# Designing a minibinder for an ArsR family regulator

The surface this binder covers is mostly helical, with some strand and loop, and it mixes aromatic side chains with charged ones. It belongs to an ArsR family transcriptional regulator from Nitrososphaerota.

Target: MLLQANAVFERMQENILSDEITRLFKEKDFIELNECWLLINHRETMKRILRCYGDQVKREILTTVSETPMTISKIIEKTGFPTSTIYREVDELVADGLLFRSGYSKSAKKTAVKLMALIQNMKVEIDGNHISVLVKTNNAYNDVFGI

Starting 94-residue minibinder: SRREEIRNQLLDLIIQLHAVLFELFFGEPDYEELSDLMLAILSEFDAVTDDPEAKKLVAAFQEAVKKLKEAPSEKAAKAISEAYKALKRWVIKQ

The two are predicted to dock like this:
């Protein structure tokens, strides 16, 4: 069997975006909690968010699950994109931390993982050479962590 | 400074607790495994500071974790969330 530490890390599968947001509290300089908005000033985190929201398919998936967790089958139904497309895009969004697993839907035959977007709302400002990204995390996340 | 070093140590422990809570609420939790991990992190937290308020918050958090370990439930998980928020708020104010 694999090492215990590796199994724990893999199962927990820390959400990279959530970890990056949490580390911004450590810096003290990033927090602009104006109506629960977080300023993302870490360059790589900002680029990841912008890349994902700049892709139409990714954006439609994220919007679909911004308020309510859904299974992949429900996301396919709601978005109308092909099954293979949704599986690929969801995998990428989970890897980038913009989607996370949030509960299960259990039927008589099977259990299906529900997915939810980490970000509820986003604002992007471009001022000369500077780009700033403000995010509001979803309510389920905020209820647990008190953002 | 020494205060800044202690605060950073406490924030690192908060970050670890955050990761555990993320799995607890949004992942596929192994309640015994996560409870044992949270108790280990809280024990380290307790060793870093002697502040009386911090000790009260750690003790409350430990109790909530023990209840989850004994009988997993949404109510027990919610109590952990509330204890986490209280402890995090205290650390941030340092």

Every structure and outcome here is a computed prediction, untested by measurement. Each step mutates the best design so far and is compared with it.

## Step 1: D12N/F22V

Problem: Would you expect D12N/F22V to help this binder engage the target?

Solution: No, it should hinder engagement greatly. On the binder's first helix, Asp12 gives up its salt bridge to the target's Lys26. Binder Phe22 lies against the target's Asn15, Ser18, Phe100, Tyr141 and Phe145, but valine reaches only Phe145, and the pose shifts. Valine is probably too small for this aromatic patch.

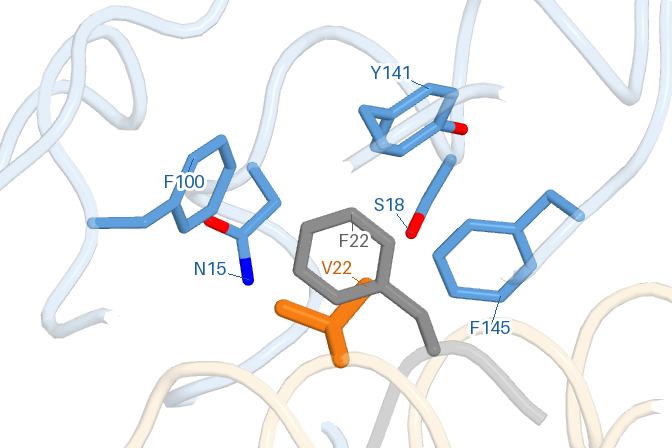
F22V beside the target's Phe100, Tyr141 and Phe145, with the old side chain gray, the new one orange and target residues blue. Throughout, dashed lines are the polar contacts of just the one model drawn; the text counts only contacts that most of the models share.

## Step 2: F26Q/L37H

Problem: Which direction does affinity move with F26Q/L37H?

Solution: Sharply downward, in the prediction, with no reliable placement of the binder. Its Phe26 normally nestles among the target's Phe100, Ser102, Ala140, Tyr141 and Val144, while Leu37, on helix 2, grazes target Met12. Both mutations put polar groups against greasy surface, a likely cost.

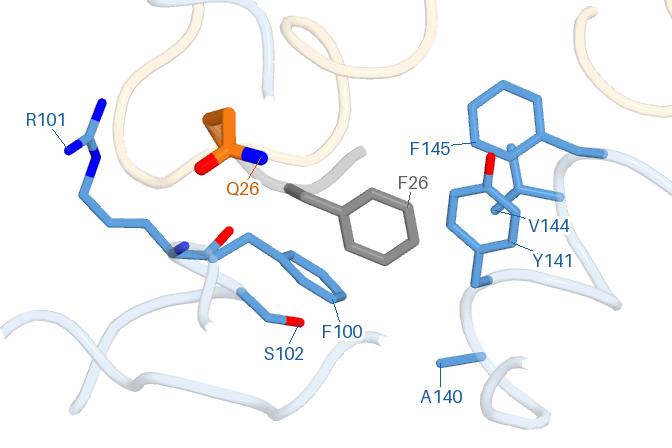
F26Q, overlaid on the earlier pose, near the target's Phe100, Tyr141 and Val144.

## Step 3: I15Q/H18T

Problem: In what direction, if any, would I15Q/H18T move binding?

Solution: Downward, the model suggests. Binder Gln15 keeps isoleucine's contact with target Thr22. Binder His18, however, hydrogen-bonds to the target's Ser18, Thr22 and Tyr141, and threonine, perhaps too short, retains only the contact with target Phe145.

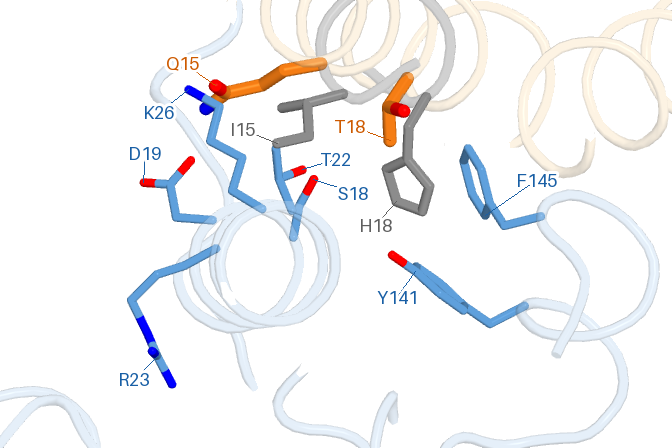
I15Q/H18T with the target's Ser18, Thr22, Tyr141 and Phe145.

## Step 4: F26Y/S81M

Problem: Would you expect F26Y/S81M to help engagement?

Solution: No, it should hurt badly, and the model finds no convincing complex. Tyrosine adds a hydroxyl at the binder's largely hydrophobic Phe26 site. On helix 4, methionine cannot replace Ser81's hydrogen bond to the backbone of target Val144. Either could be responsible.

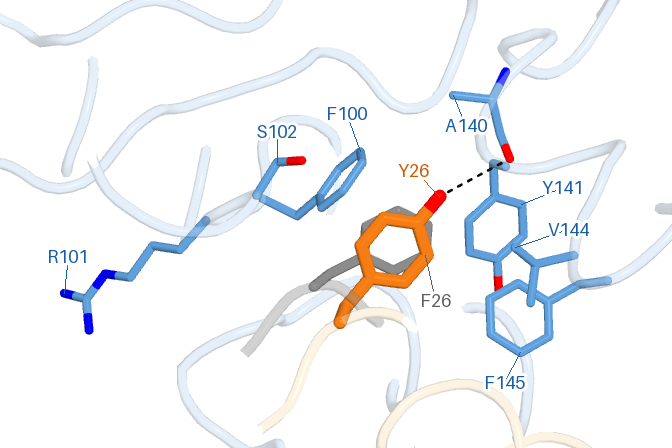
F26Y with the target's Phe100, Ala140, Tyr141 and Val144.

## Step 5: E33R/S81N

Problem: Which way does affinity move with E33R/S81N?

Solution: The prediction is steeply downward. Glu33, on binder helix 2, forms a salt bridge with target Arg11, and arginine substitutes a like charge that probably repels. Binder Asn81 also moves its hydrogen bond from the backbone of target Val144 to that of Asp143.

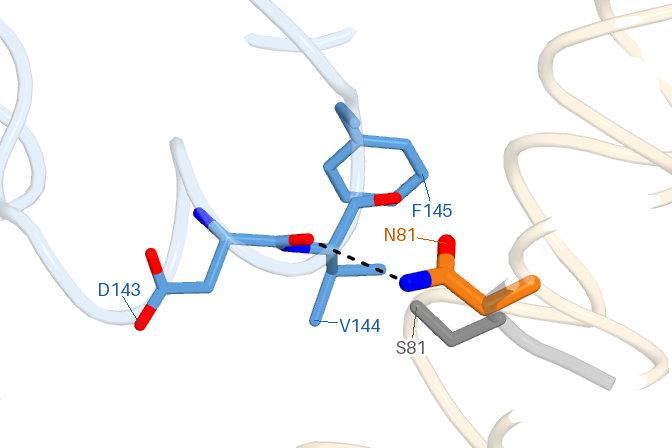
S81N beside the target's Asp143, Val144 and Phe145.

## Step 6: R7G/K85E

Problem: In what direction, if any, would R7G/K85E move binding?

Solution: Far downward, by prediction, leaving the binder's position uncertain. Removing binder Arg7 eliminates a like charge near target Lys28, but glycine can weaken helices. Binder Lys85 donates a hydrogen bond to the backbone of target Asp143, which glutamate cannot do.

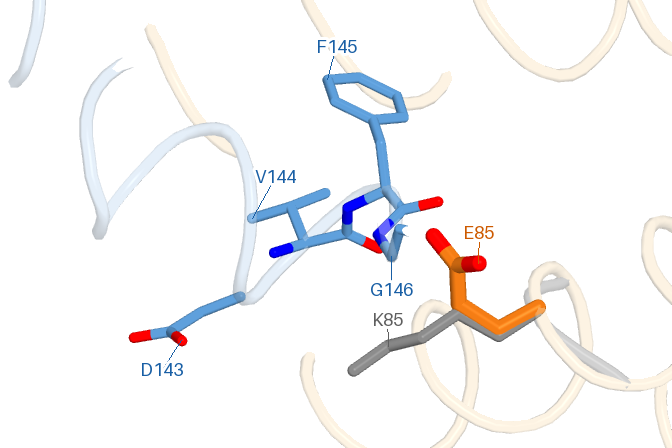
K85E, overlaid on the earlier pose, beside target residues Asp143 to Gly146.

## Step 7: N8R/K78L

Problem: Would you expect N8R/K78L to help engagement?

Solution: No, predicted engagement seems about the same. Binder Asn8 rests against target Lys26, and binder Lys78 only brushes target Asp143. Neither replacement makes a lasting contact, suggesting that these peripheral positions contribute little. The starting design stays.

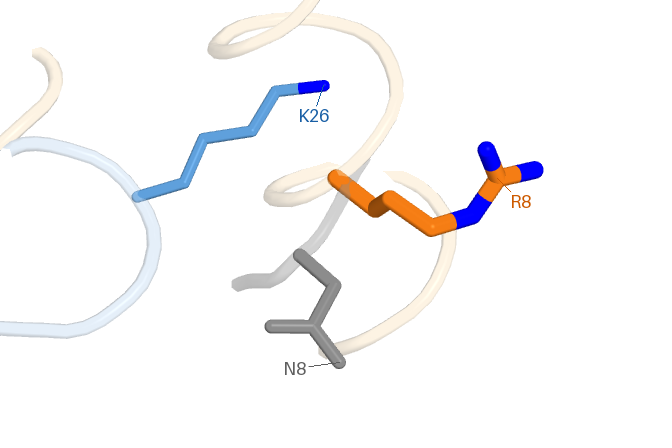
N8R near the target's Lys26.

## Step 8: D12Q/F25W

Problem: Which direction does affinity move with D12Q/F25W?

Solution: It is expected to fall. Binder Gln12 lacks the salt bridge to target Lys26, and binder Trp25 still touches just Val144 on the target, so the bigger ring finds no new partner. Binder His18 also loses hold of target Thr22.

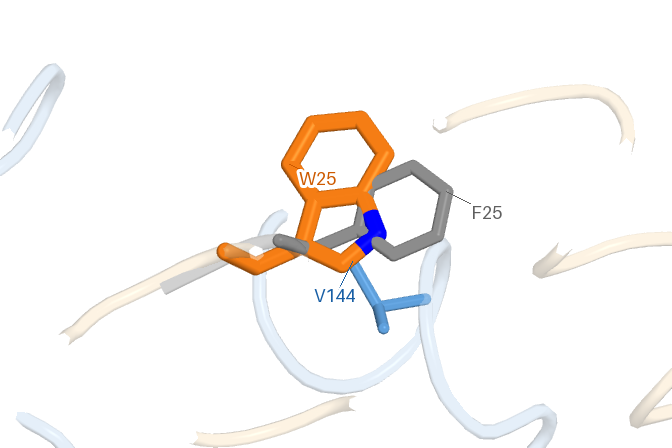
F25W beside the target's Val144.

## Step 9: H18F/L21W

Problem: In what direction, if any, would H18F/L21W move binding?

Solution: Strongly downward, according to the model, which cannot settle on a pose. The binder's His18 and Leu21 both touch target Phe145. Larger rings may crowd it, and phenylalanine also forfeits histidine's hydrogen bonds.

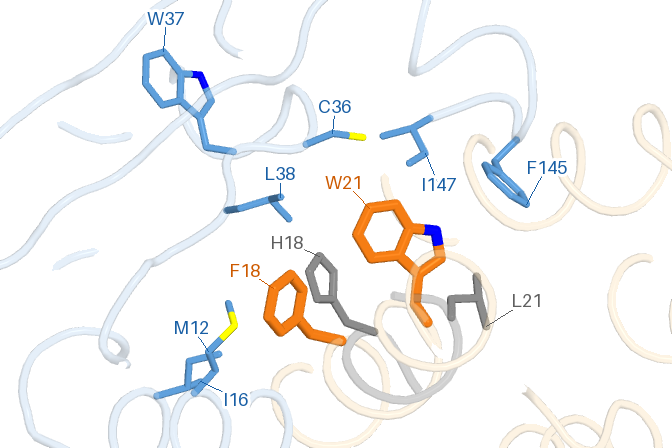
H18F/L21W with the target's Met12, Trp37, Leu38 and Phe145.

## Step 10: L11W/V20I

Problem: Would you expect L11W/V20I to help engagement?

Solution: Yes, it should help. Binder Leu11 touches only Lys26 on the target, whereas tryptophan spreads across Thr22, Phe25 and Lys26. Binder Val20 skims target Met12, while isoleucine settles against both Met12 and Phe9. The extra hydrophobic coverage apparently outweighs losing binder Asp12's salt bridge and some of His18's contacts. Both mutations carry forward.

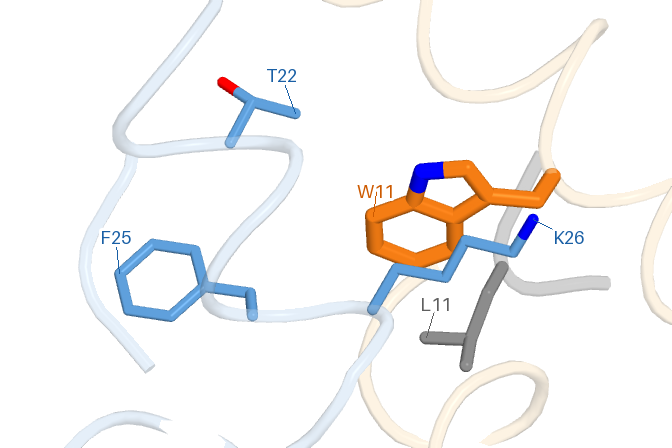
L11W against the target's Thr22, Phe25 and Lys26.

## Step 11: E23P/F26W

Problem: Which way does affinity move with E23P/F26W?

Solution: Downward, in the model. Binder Pro23 keeps the contact with target Met12, and binder Trp26 adds the target's Tyr141 and Phe145 to its neighbors. These contacts don't explain the decline, though proline may strain the binder's first helix.

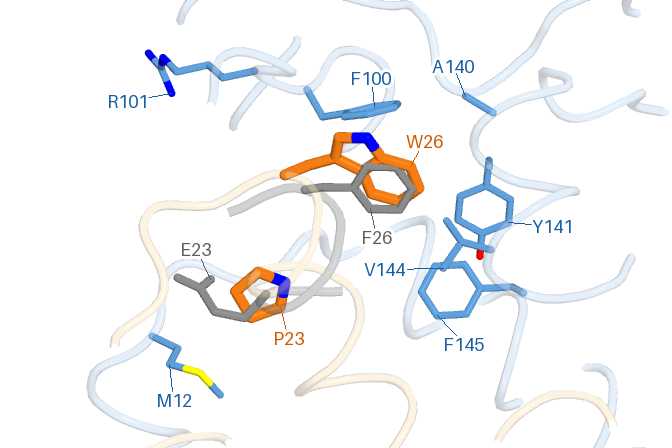
E23P/F26W with the target's Met12, Phe100, Tyr141 and Phe145.

## Step 12: F22A/F25L

Problem: In what direction, if any, would F22A/F25L move binding?

Solution: A large drop is predicted. Binder Leu25 still meets target Val144, but Ala22 abandons the target's Gln13, Asn15, Phe100 and Tyr141, keeping only Phe145. As with valine in step 1, a small side chain probably leaves this patch underfilled.

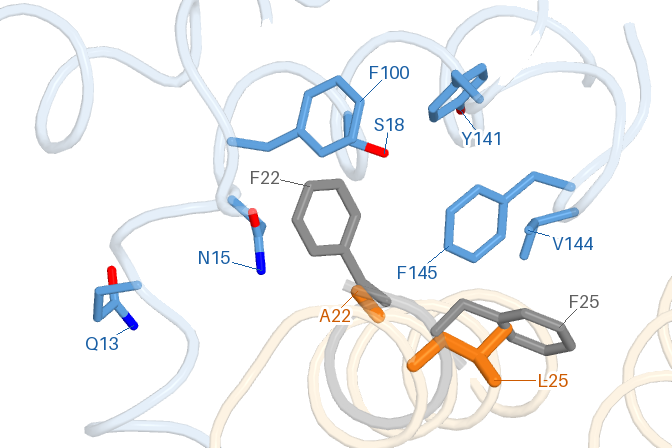
F22A/F25L with the target's Phe100, Tyr141, Val144 and Phe145.

## Step 13: H18K/F25W

Problem: Would you expect H18K/F25W to help engagement?

Solution: No, it should hinder it severely. Binder Lys18 trades histidine's hydrogen bond to target Ser18 for one to Tyr141, and binder Trp25 stays on target Val144. The pose shifts, pulling the binder's Arg7, Asn8 and Trp11 off target Lys26. The new contacts seem to come at the expense of the overall fit.

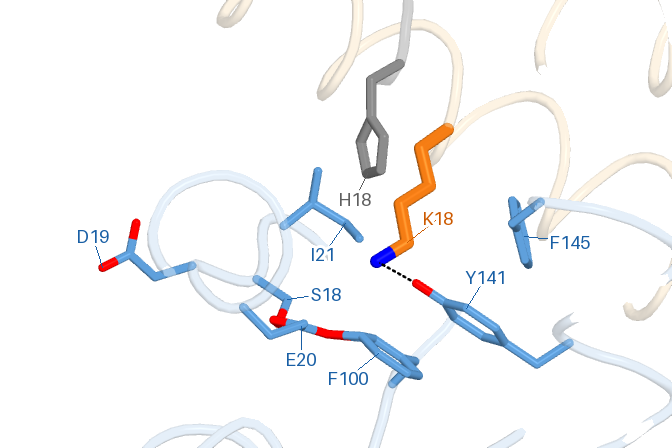
H18K with the target's Ser18, Phe100, Tyr141 and Phe145.

## Step 14: I20T/K88E

Problem: Which direction does affinity move with I20T/K88E?

Solution: Predicted affinity plunges, and no dependable pose emerges. Threonine makes binder position 20 smaller and more polar against the target's Phe9 and Met12. On helix 4, glutamate cannot reproduce Lys88's hydrogen bond to the backbone of target Phe145. Both losses may matter.

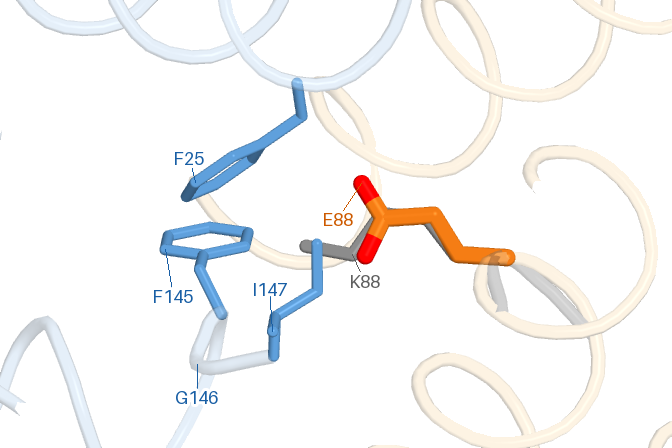
K88E, overlaid on the earlier pose, near the target's Phe145 and Gly146.

## Step 15: L34D/A40E

Problem: In what direction, if any, would L34D/A40E move binding?

Solution: Upward, the model predicts. On binder helix 2, Leu34 only grazes the target's Val8 and Met12, but aspartate forms a salt bridge with target Arg11. Binder Glu40 reaches the target's Leu2 and hydrogen-bonds to the Met1 backbone, where alanine had no stable contact. Acidic groups seem to suit this edge, and both mutations are kept.

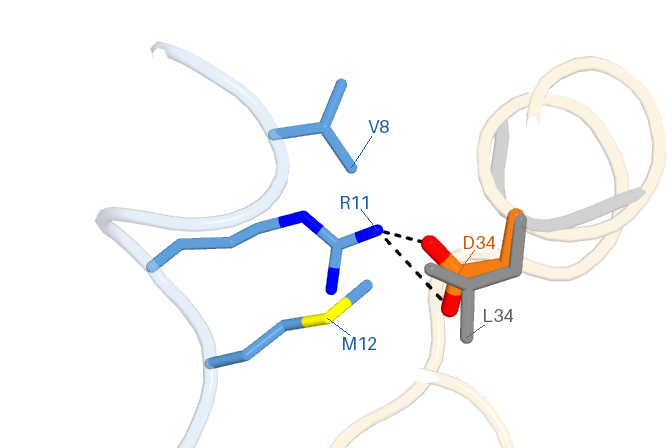
L34D with the target's Val8, Arg11 and Met12.

## Step 16: K85Y/I92T

Problem: Would you expect K85Y/I92T to help engagement?

Solution: No, it should do great harm, and the binder can no longer be placed with confidence. Tyrosine removes the binder's Lys85 amine, which bonds to the backbone of target Asp143. Threonine replaces binder Ile92, a hydrophobic partner for target Phe25. Either change could loosen helix 4's grip.

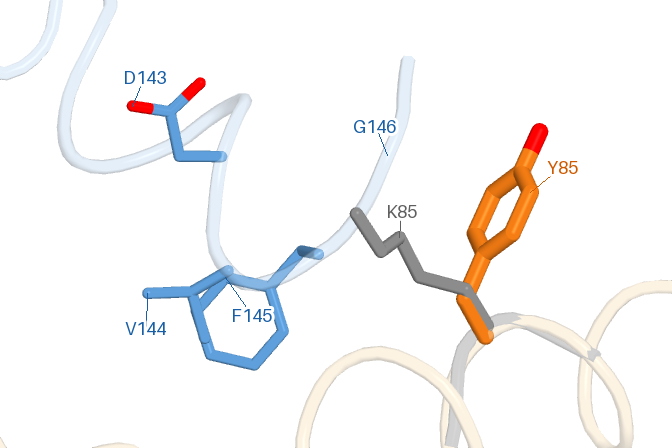
K85Y, overlaid on the earlier pose, beside target residues Asp143 to Gly146.

## Step 17: I15F/A19R/E70A/K78R

Problem: Which way does affinity move with I15F/A19R/E70A/K78R?

Solution: It is predicted to rise. Binder Ile15 makes only glancing contact with target Thr22, while phenylalanine lies across Thr22 and Arg23. Binder Arg19 keeps alanine's contact with target Phe9, adding a hydrogen bond to its backbone and a salt bridge to target Glu14. Binder position 70 stays clear of the target, and Arg78 just brushes target Asp143. The first two mutations look the likeliest contributors, though none is tested alone. All four are kept.

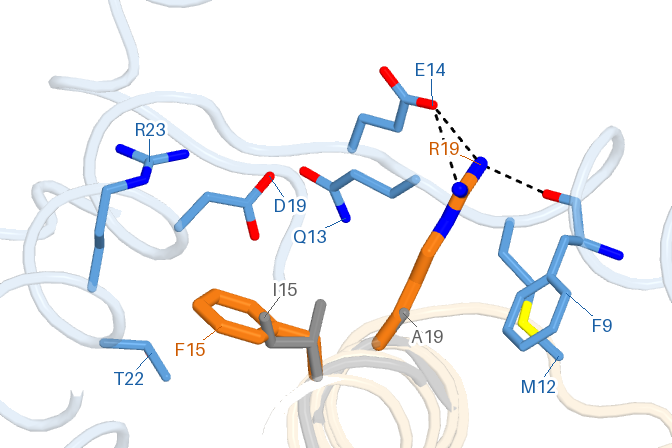
I15F/A19R with the target's Phe9, Glu14, Thr22 and Arg23.

## What this target wants

The best design overall combines the mutations from steps 10, 15 and 17. It has a confidently modelled interface and is predicted to bind far better than the start.

Final sequence: SRREEIRNQLWDLIFQLHRILFELFFGEPDYEEDSDLMLEILSEFDAVTDDPEAKKLVAAFQEAVKKLKAAPSEKAARAISEAYKALKRWVIKQ

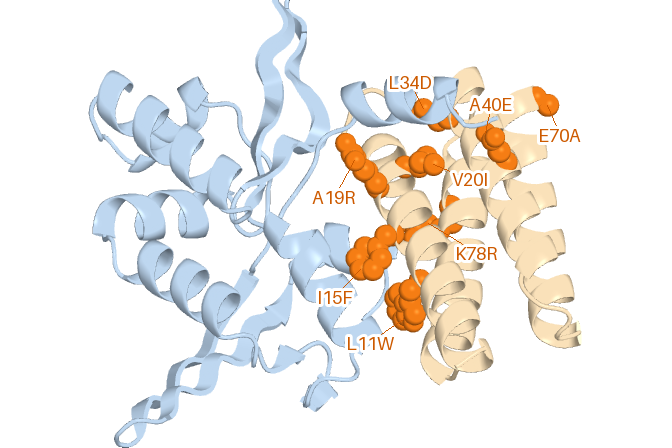
The final complex, with the target pale blue, the binder pale orange and the side chains that differ from the start as orange spheres.

The predictions favor a first helix that keeps Phe22, Phe25 and Phe26 against the target's hydrophobic patch of Phe100, Tyr141, Val144 and Phe145, with His18 bonding to target Ser18. Around that core, they favor aromatic rings at binder positions 11 and 15 and isoleucine at 20.

They also favor matched charges: the binder's Glu33 and Asp34 for target Arg11, and its Arg19 for target Glu14. On helix 4, the hydrogen-bond donors Ser81, Lys85 and Lys88 suit the target's backbone from Asp143 to Gly146.

Since mutations always come in groups, single-position lessons remain inferences. Still, the predictions argue against shrinking binder Phe22, replacing His18 or Phe26, putting proline in the first helix, or reversing the charge at binder positions 33, 85 and 88.